Researcher: The target is SDH assembly factor 2 from Panagrolaimomorpha: MIAMQLRGVVNLTTKLAGRTFSAAGTAGRNNIEEQRSRLLYQSKKRGILENDIIIGGFAEKTLPFLNQEQLDAYDRIINGGHMEWDLFYYVSGKKAAPKDLQDCSVFQIMVQYANEKKQ

The starting nanobody, numbered sequentially along its chain, is: QVQLQESGGGLVQPGGSLRLSCAASGFTSNLYSMSWVRQAPGEGREWVSGIRLTDDATDYADSVKGRFTIARDNVKNTLYLLMDSLKSDDTAVYYCAKSIIGYDMSDLSNMSSWGQGTQVTVSS

A model of the two together, with the target as the first chain:
């Protein structure tokens, strides 16, 4: 598990006011679910067919398993201002990605997904 | 790059037990499933068992359910297959393999890294 659970603090501690703090934790869950739904929609609506397929397919398979930090990382990848052609070339391995993407574990899995789909 | 190496195979009598290990390295996240797959002489590969690394959910082929147990050690990055009540038709080369999270872990076409295998022979 990569998450910082601790979540704890949010998670273990949900105490500020018993149920109220639980409600805050619930609100945090709702925000993640909203982010996940938004990212799924955005992943399927990229604007070029190949990214709709590759990025959309990746999202359908993997978004349910990403924790908050991984969802935020994914959000930055697909909404971080890259041109769609550059994103396609980065994910397909046809062009070297910027170092921050190369070092991102979510991006690394996206590249692996794209490579396996073409096989 | 992910590297997998199996060990622990050997010759054992029917009814015996064996523990296989798969040493894994190169993982940069837990967004994978790991599986044991076996191949008997002259046959295709058969998925045996798998474990999803995000939550340790496990699954088994019907042919081994109740006899085999998959487990892992996060500290050592090692996957295990504990095999009990071995039968002659368990004779095979056993491989470990990985697949991306979210894929059907029993579908061999989803597996992207393979070890070199370890031989298990069950003979009376």
């Amino acid at each position: 598990m990569i998450a910082m659970q601790l979540r704890g603090v949010v998670n273990l501690t949900t105490k500020l006011a018993g149920r109220t703090f639980s409600a805050a934790g619930t609100a945090g869950r709702n925000n993640i679910e909203e982010q996940r739904s938004r990212l799924l929609y955005q992943s399927k609506k990229r604007g070029i067919l190949e990214n709709d397929i590759i990025i959309g397919g990746f999202a359908e398979k993997t978004l349910p398993f990403l924790n908050q930090e991984q969802l935020d990382a994914y959000d930055r990848i697909i909404n971080g201002g890259h041109m769609e052609w550059d994103l396609f070339y980065y994910v397909s391995g046809k062009k070297a990605a910027p170092k921050d993407l190369q070092d991102c574990s979510v991006f690394q899995i996206m590249v692996q997904y794209a490579n396996e789909k073409k096989q | 790059q992910v590297q997998l190496q199996e060990s622990g195979g050997g010759l054992v009598q029917p009814g015996g037990s064996l523990r296989l290990s798969c040493a894994a390295s190169g993982f940069t996240s837990n967004l994978y499933s790991m599986s044991w797959v076996r191949q008997a002489p002259g046959e295709g590969r058969e998925w045996v068992s798998g474990i999803r690394l995000t939550d340790d959910a496990t699954d088994y082929a019907d042919s081994v359910k109740g006899r085999f147990t998959i487990a892992r050690d996060n500290v050592k990055n090692t996957l295990y297959l504990l095999m009990d009540s071995l039968k002659s038709d368990d004779t095979a080369v056993y491989y470990c393999a990985k697949s991306i999270i979210g894929y059907d872990m029993s579908d061999l076409s989803n597996m992207s890294s393979w070890g070199q295998g370890t031989q298990v022979t069950v003979s009376s």

Modeller: All structures and binding effects here are predictions, not measurements.

Researcher: What does Tyr32Val, in the binder's CDR1, do?

Modeller: Predicted binding is greatly reduced. Tyrosine rests against target Ile109 and hydrogen-bonds to Gln112, whereas the valine design has no reliably placed complex. Valine probably lacks the reach, and its side chain cannot hydrogen-bond.

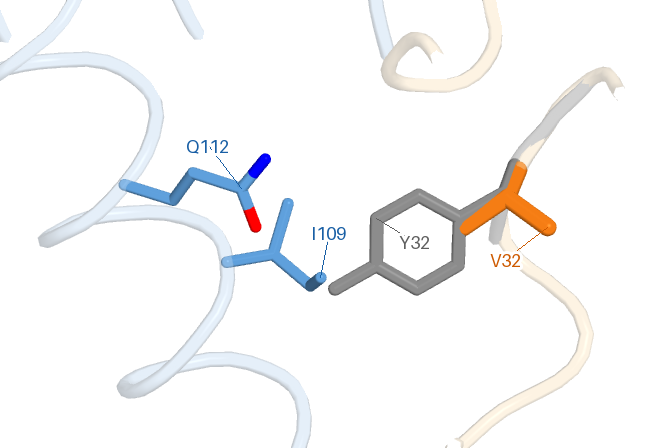
Tyr32Val overlaid on the parent's pose, with the old side chain gray, the new one orange, and target Ile109 and Gln112 blue. These views use one predicted model apiece and draw its polar contacts as dashes; the discussion ignores those that don't recur across predictions.

Researcher: And Asn110Asp, in CDR3?

Modeller: This improves predicted binding and becomes the parent. Both side chains only graze target Glu116, so the contacts do not explain why adding a negative charge helps.

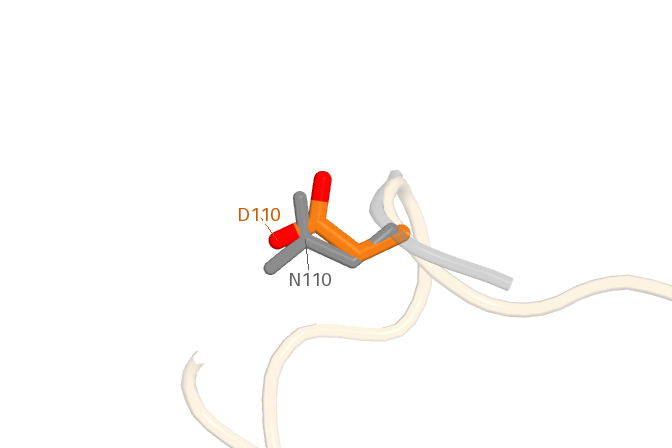
Asn110Asp, with no target residue near enough to draw.

Researcher: What about Tyr103Leu in the same loop?

Modeller: Predicted binding is improved, and the change is kept. Tyrosine touches target Lys61 and Tyr113 in the starting design but has no steady contact in the parent. Leucine settles against both, and binder Asp110 gains a salt bridge to target Lys117. The smaller hydrophobic side chain may seat the loop better.

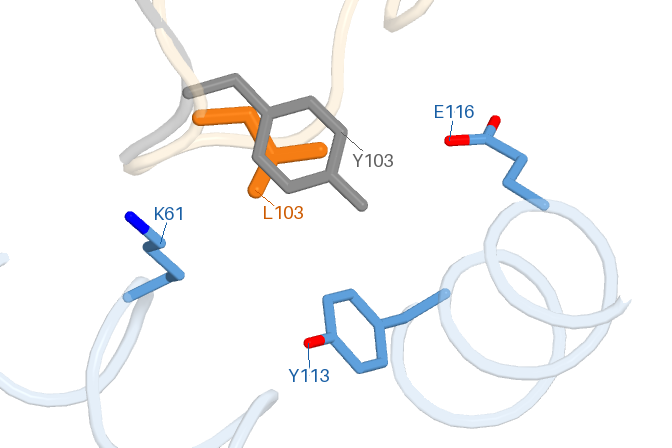
Tyr103Leu beside target Lys61, Tyr113 and Glu116.

Researcher: How does an aromatic ring fare nearby, with Ile100Phe?

Modeller: It sharply reduces predicted binding. Isoleucine lies against Ile109, Gln112 and Tyr113 on a target helix; with phenylalanine, no dependable binding arrangement emerges. The ring may be too bulky for that space.

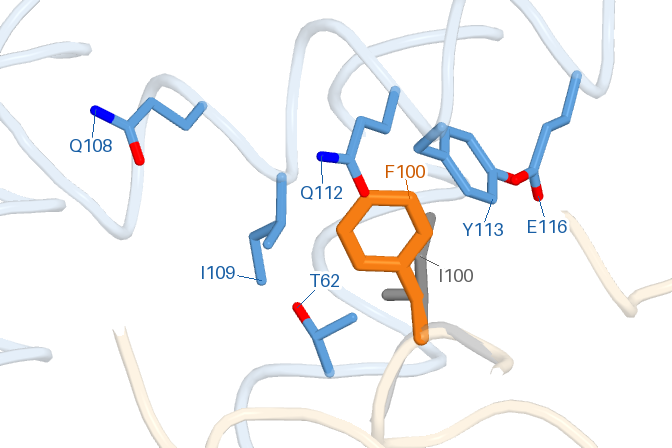
Ile100Phe overlaid on the parent's pose, with target residues including Ile109, Gln112 and Tyr113.

Researcher: And the isomer, Ile100Leu?

Modeller: Predicted binding is essentially unchanged, so the parent keeps isoleucine. Leucine retains the contacts with target Ile109, Gln112 and Tyr113 and adds Glu116, to no clear benefit. Similar size and hydrophobicity seem sufficient here.

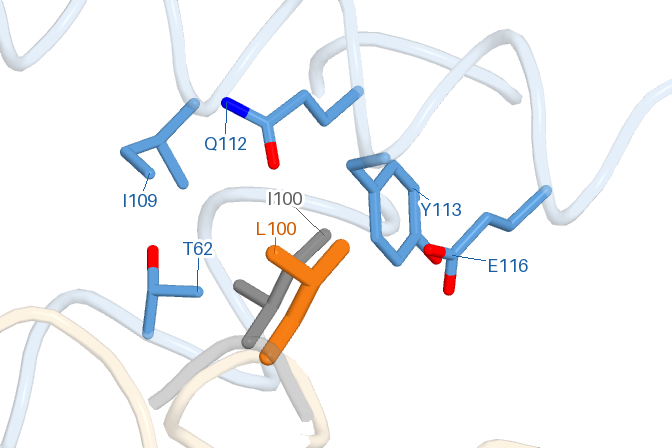
Ile100Leu among target Thr62, Ile109, Gln112, Tyr113 and Glu116.

Researcher: What does the opposite swap, Leu103Ile, do in CDR3?

Modeller: It reduces predicted binding, and leucine stays. Isoleucine still meets target Lys61 and Tyr113, but binder Asp110 loses its salt bridge to target Lys117. Branching closer to the backbone may shift the loop.

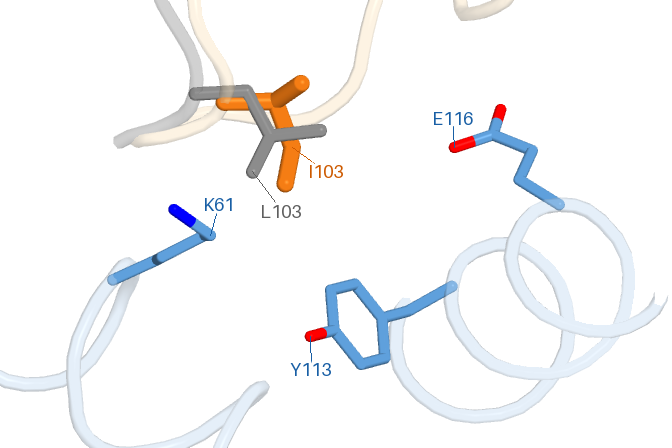
Leu103Ile beside target Lys61, Tyr113 and Glu116.

Researcher: What happens with a small polar residue in that loop, Ile100Ser?

Modeller: There is a large reduction in predicted binding. The binder can no longer be placed with confidence. Serine probably offers too little nonpolar surface to replace isoleucine against target Ile109, Gln112 and Tyr113.

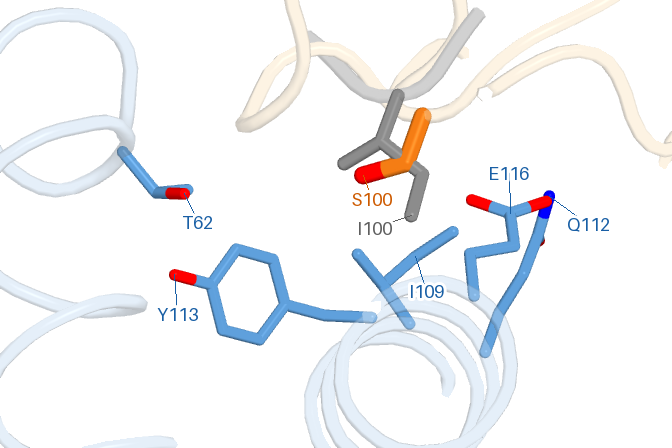
Ile100Ser with target residues including Ile109, Gln112 and Tyr113.

Researcher: Back in CDR1, how does Tyr32Leu compare with the parent?

Modeller: Predicted binding is reduced, so tyrosine remains. Leucine only brushes target Ile109 and Gln112, without the hydrogen bond. The interface also rearranges: binder Ser29 meets target Ile109, binder Ile100 meets target Lys61, and binder Leu103 leaves target Lys61 and Tyr113 for Phe65. This suggests that tyrosine helps position both loops.

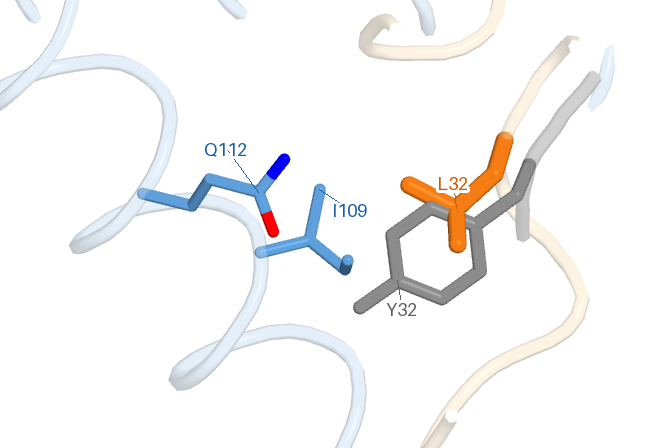
Tyr32Leu next to target Ile109 and Gln112.

Researcher: And an acidic residue there, Tyr32Glu?

Modeller: That reduces predicted binding severely and yields no convincing complex. Glutamate could in principle hydrogen-bond to target Gln112, but its charge likely makes it a poor substitute for a ring against Ile109.

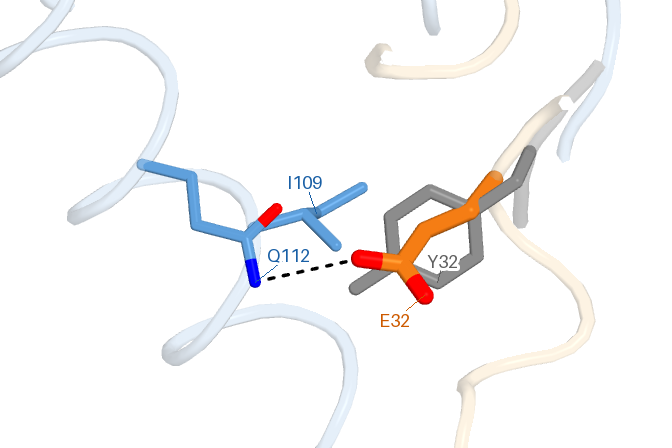
Tyr32Glu overlaid on the parent's pose, near target Ile109 and Gln112.

Researcher: What about Ser112Leu, toward the end of CDR3?

Modeller: Predicted binding improves, making this design the parent. Serine has only a glancing contact with target Glu116, while leucine sits against target Gln112. The larger nonpolar side chain plausibly covers more of the helix.

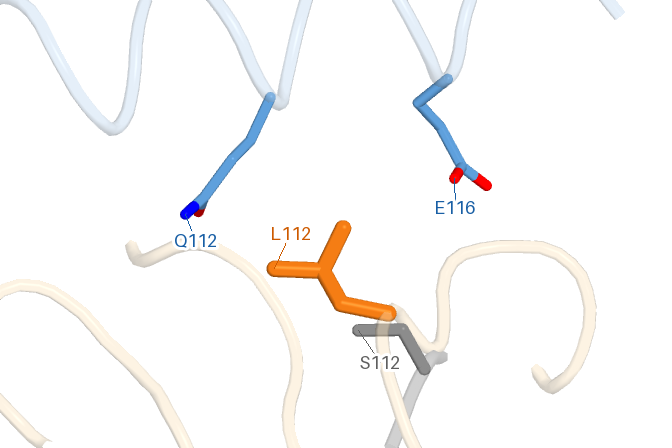
Ser112Leu beside target Gln112 and Glu116.

Researcher: Does adding a positive charge to CDR3 with Ser106Arg matter?

Modeller: It leaves predicted binding about the same and is not carried forward. Neither residue makes a lasting contact with the target, which probably explains the indifference.

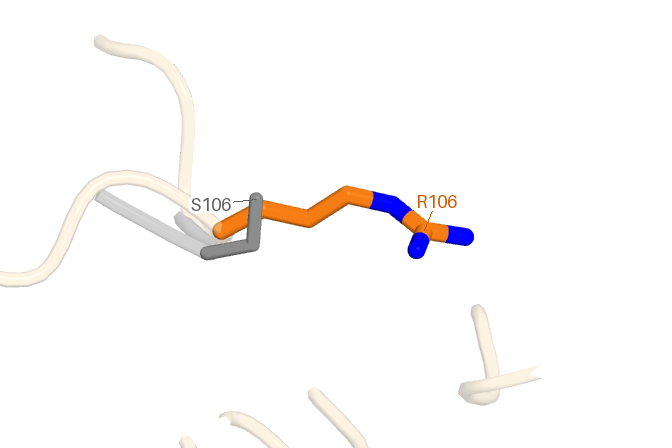
Ser106Arg, with no target residue close enough to show.

Researcher: And Gly102Val, also in CDR3?

Modeller: Predicted binding is much reduced, so glycine stays. Glycine lightly touches target Lys61 and Phe65, and valine presses against Lys61. Binder Leu103 gains contact with target Phe65, and binder Asp110 forms a salt bridge with target Lys61. However, binder Asn30 loses its hydrogen bond to target Gln70, while binder Leu31 and Ile100 lose target Ser105 and Gln112, respectively. The added bulk or stiffness may pull the binder away from more valuable contacts.

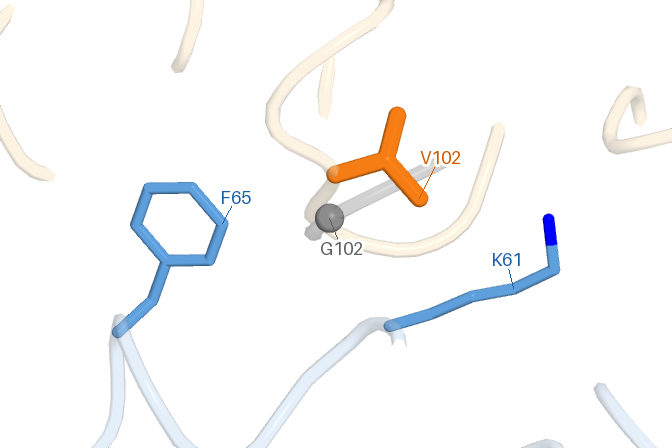
Gly102Val near target Lys61 and Phe65.

Researcher: How does a long, basic side chain do in CDR1, with Tyr32Arg?

Modeller: It greatly reduces predicted binding. Tyrosine lies against target Ile109 and Gln112, hydrogen-bonding to the latter, but the arginine design has no trustworthy placement. Length and hydrogen-bond donors apparently cannot replace the uncharged aromatic side chain.

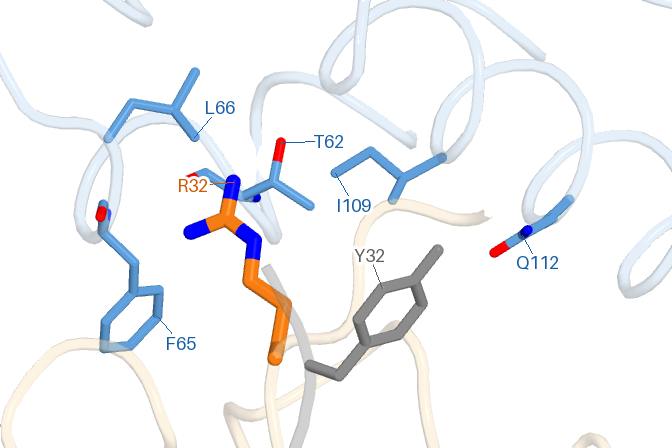
Tyr32Arg overlaid on the parent's pose, with target residues including Phe65, Ile109 and Gln112.

Researcher: What about its neighbour, with Leu31Phe?

Modeller: Predicted binding is strongly reduced. Leucine nestles among target Leu66, Gln70, Ser105, Val106 and Ile109. With phenylalanine the binder's position is uncertain, perhaps because the rigid ring overfills this pocket.

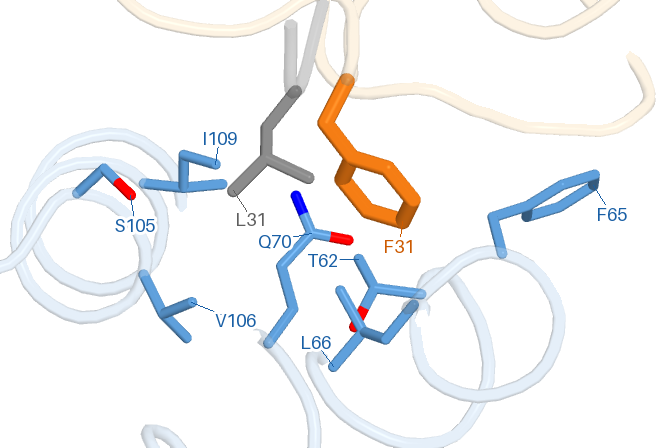
Leu31Phe with target residues including Leu66, Gln70, Val106 and Ile109.

Researcher: And Leu31Ile, which keeps the original size?

Modeller: The reduction in predicted binding is again large, and leucine stays. No reliable complex emerges to show whether isoleucine reaches the pocket around target Leu66 and Val106. Since the two are isomers, shape probably matters here as well as hydrophobicity.

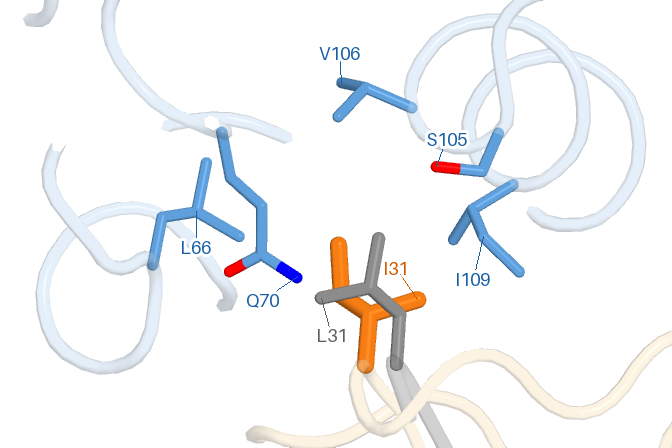
Leu31Ile among target Leu66, Gln70, Ser105, Val106 and Ile109.

Researcher: Which design comes out best overall?

Modeller: Asn110Asp+Tyr103Leu+Ser112Leu, whose predicted binding is greatly improved over the start, with moderate confidence in the modelled interface. Its sequence is: QVQLQESGGGLVQPGGSLRLSCAASGFTSNLYSMSWVRQAPGEGREWVSGIRLTDDATDYADSVKGRFTIARDNVKNTLYLLMDSLKSDDTAVYYCAKSIIGLDMSDLSDMLSWGQGTQVTVSS

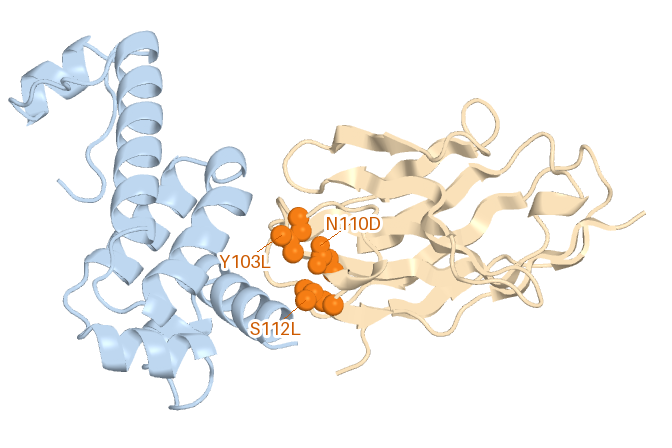
The final complex, with the target pale blue, the binder pale orange, and the Asn110Asp+Tyr103Leu+Ser112Leu side chains as orange spheres.

Researcher: So what does this target want from a binder?

Modeller: The predictions favor closely fitting hydrophobic side chains against its helices, supported by hydrogen bonds. In CDR1, that means Leu31 in the pocket around target Leu66 and Val106, and Tyr32 bridging target Ile109 and Gln112. In CDR3, they favor isoleucine or leucine at 100, glycine at 102, and leucine at 103 and 112. Binder Asp110 is also favored, though the reason is unclear: in the final design it lies near the like-charged target Glu116, and its earlier salt bridge is not evident.

Binder Thr28 and Asn30 hydrogen-bond to target Gln108 and Gln70, and binder Arg52 and Ile101 contact target Phe65, but alternatives there are untested. The predictions argue against replacing binder Leu31 or Tyr32, putting an aromatic or small polar residue at 100, or introducing side chains branched near the backbone at 102 or 103.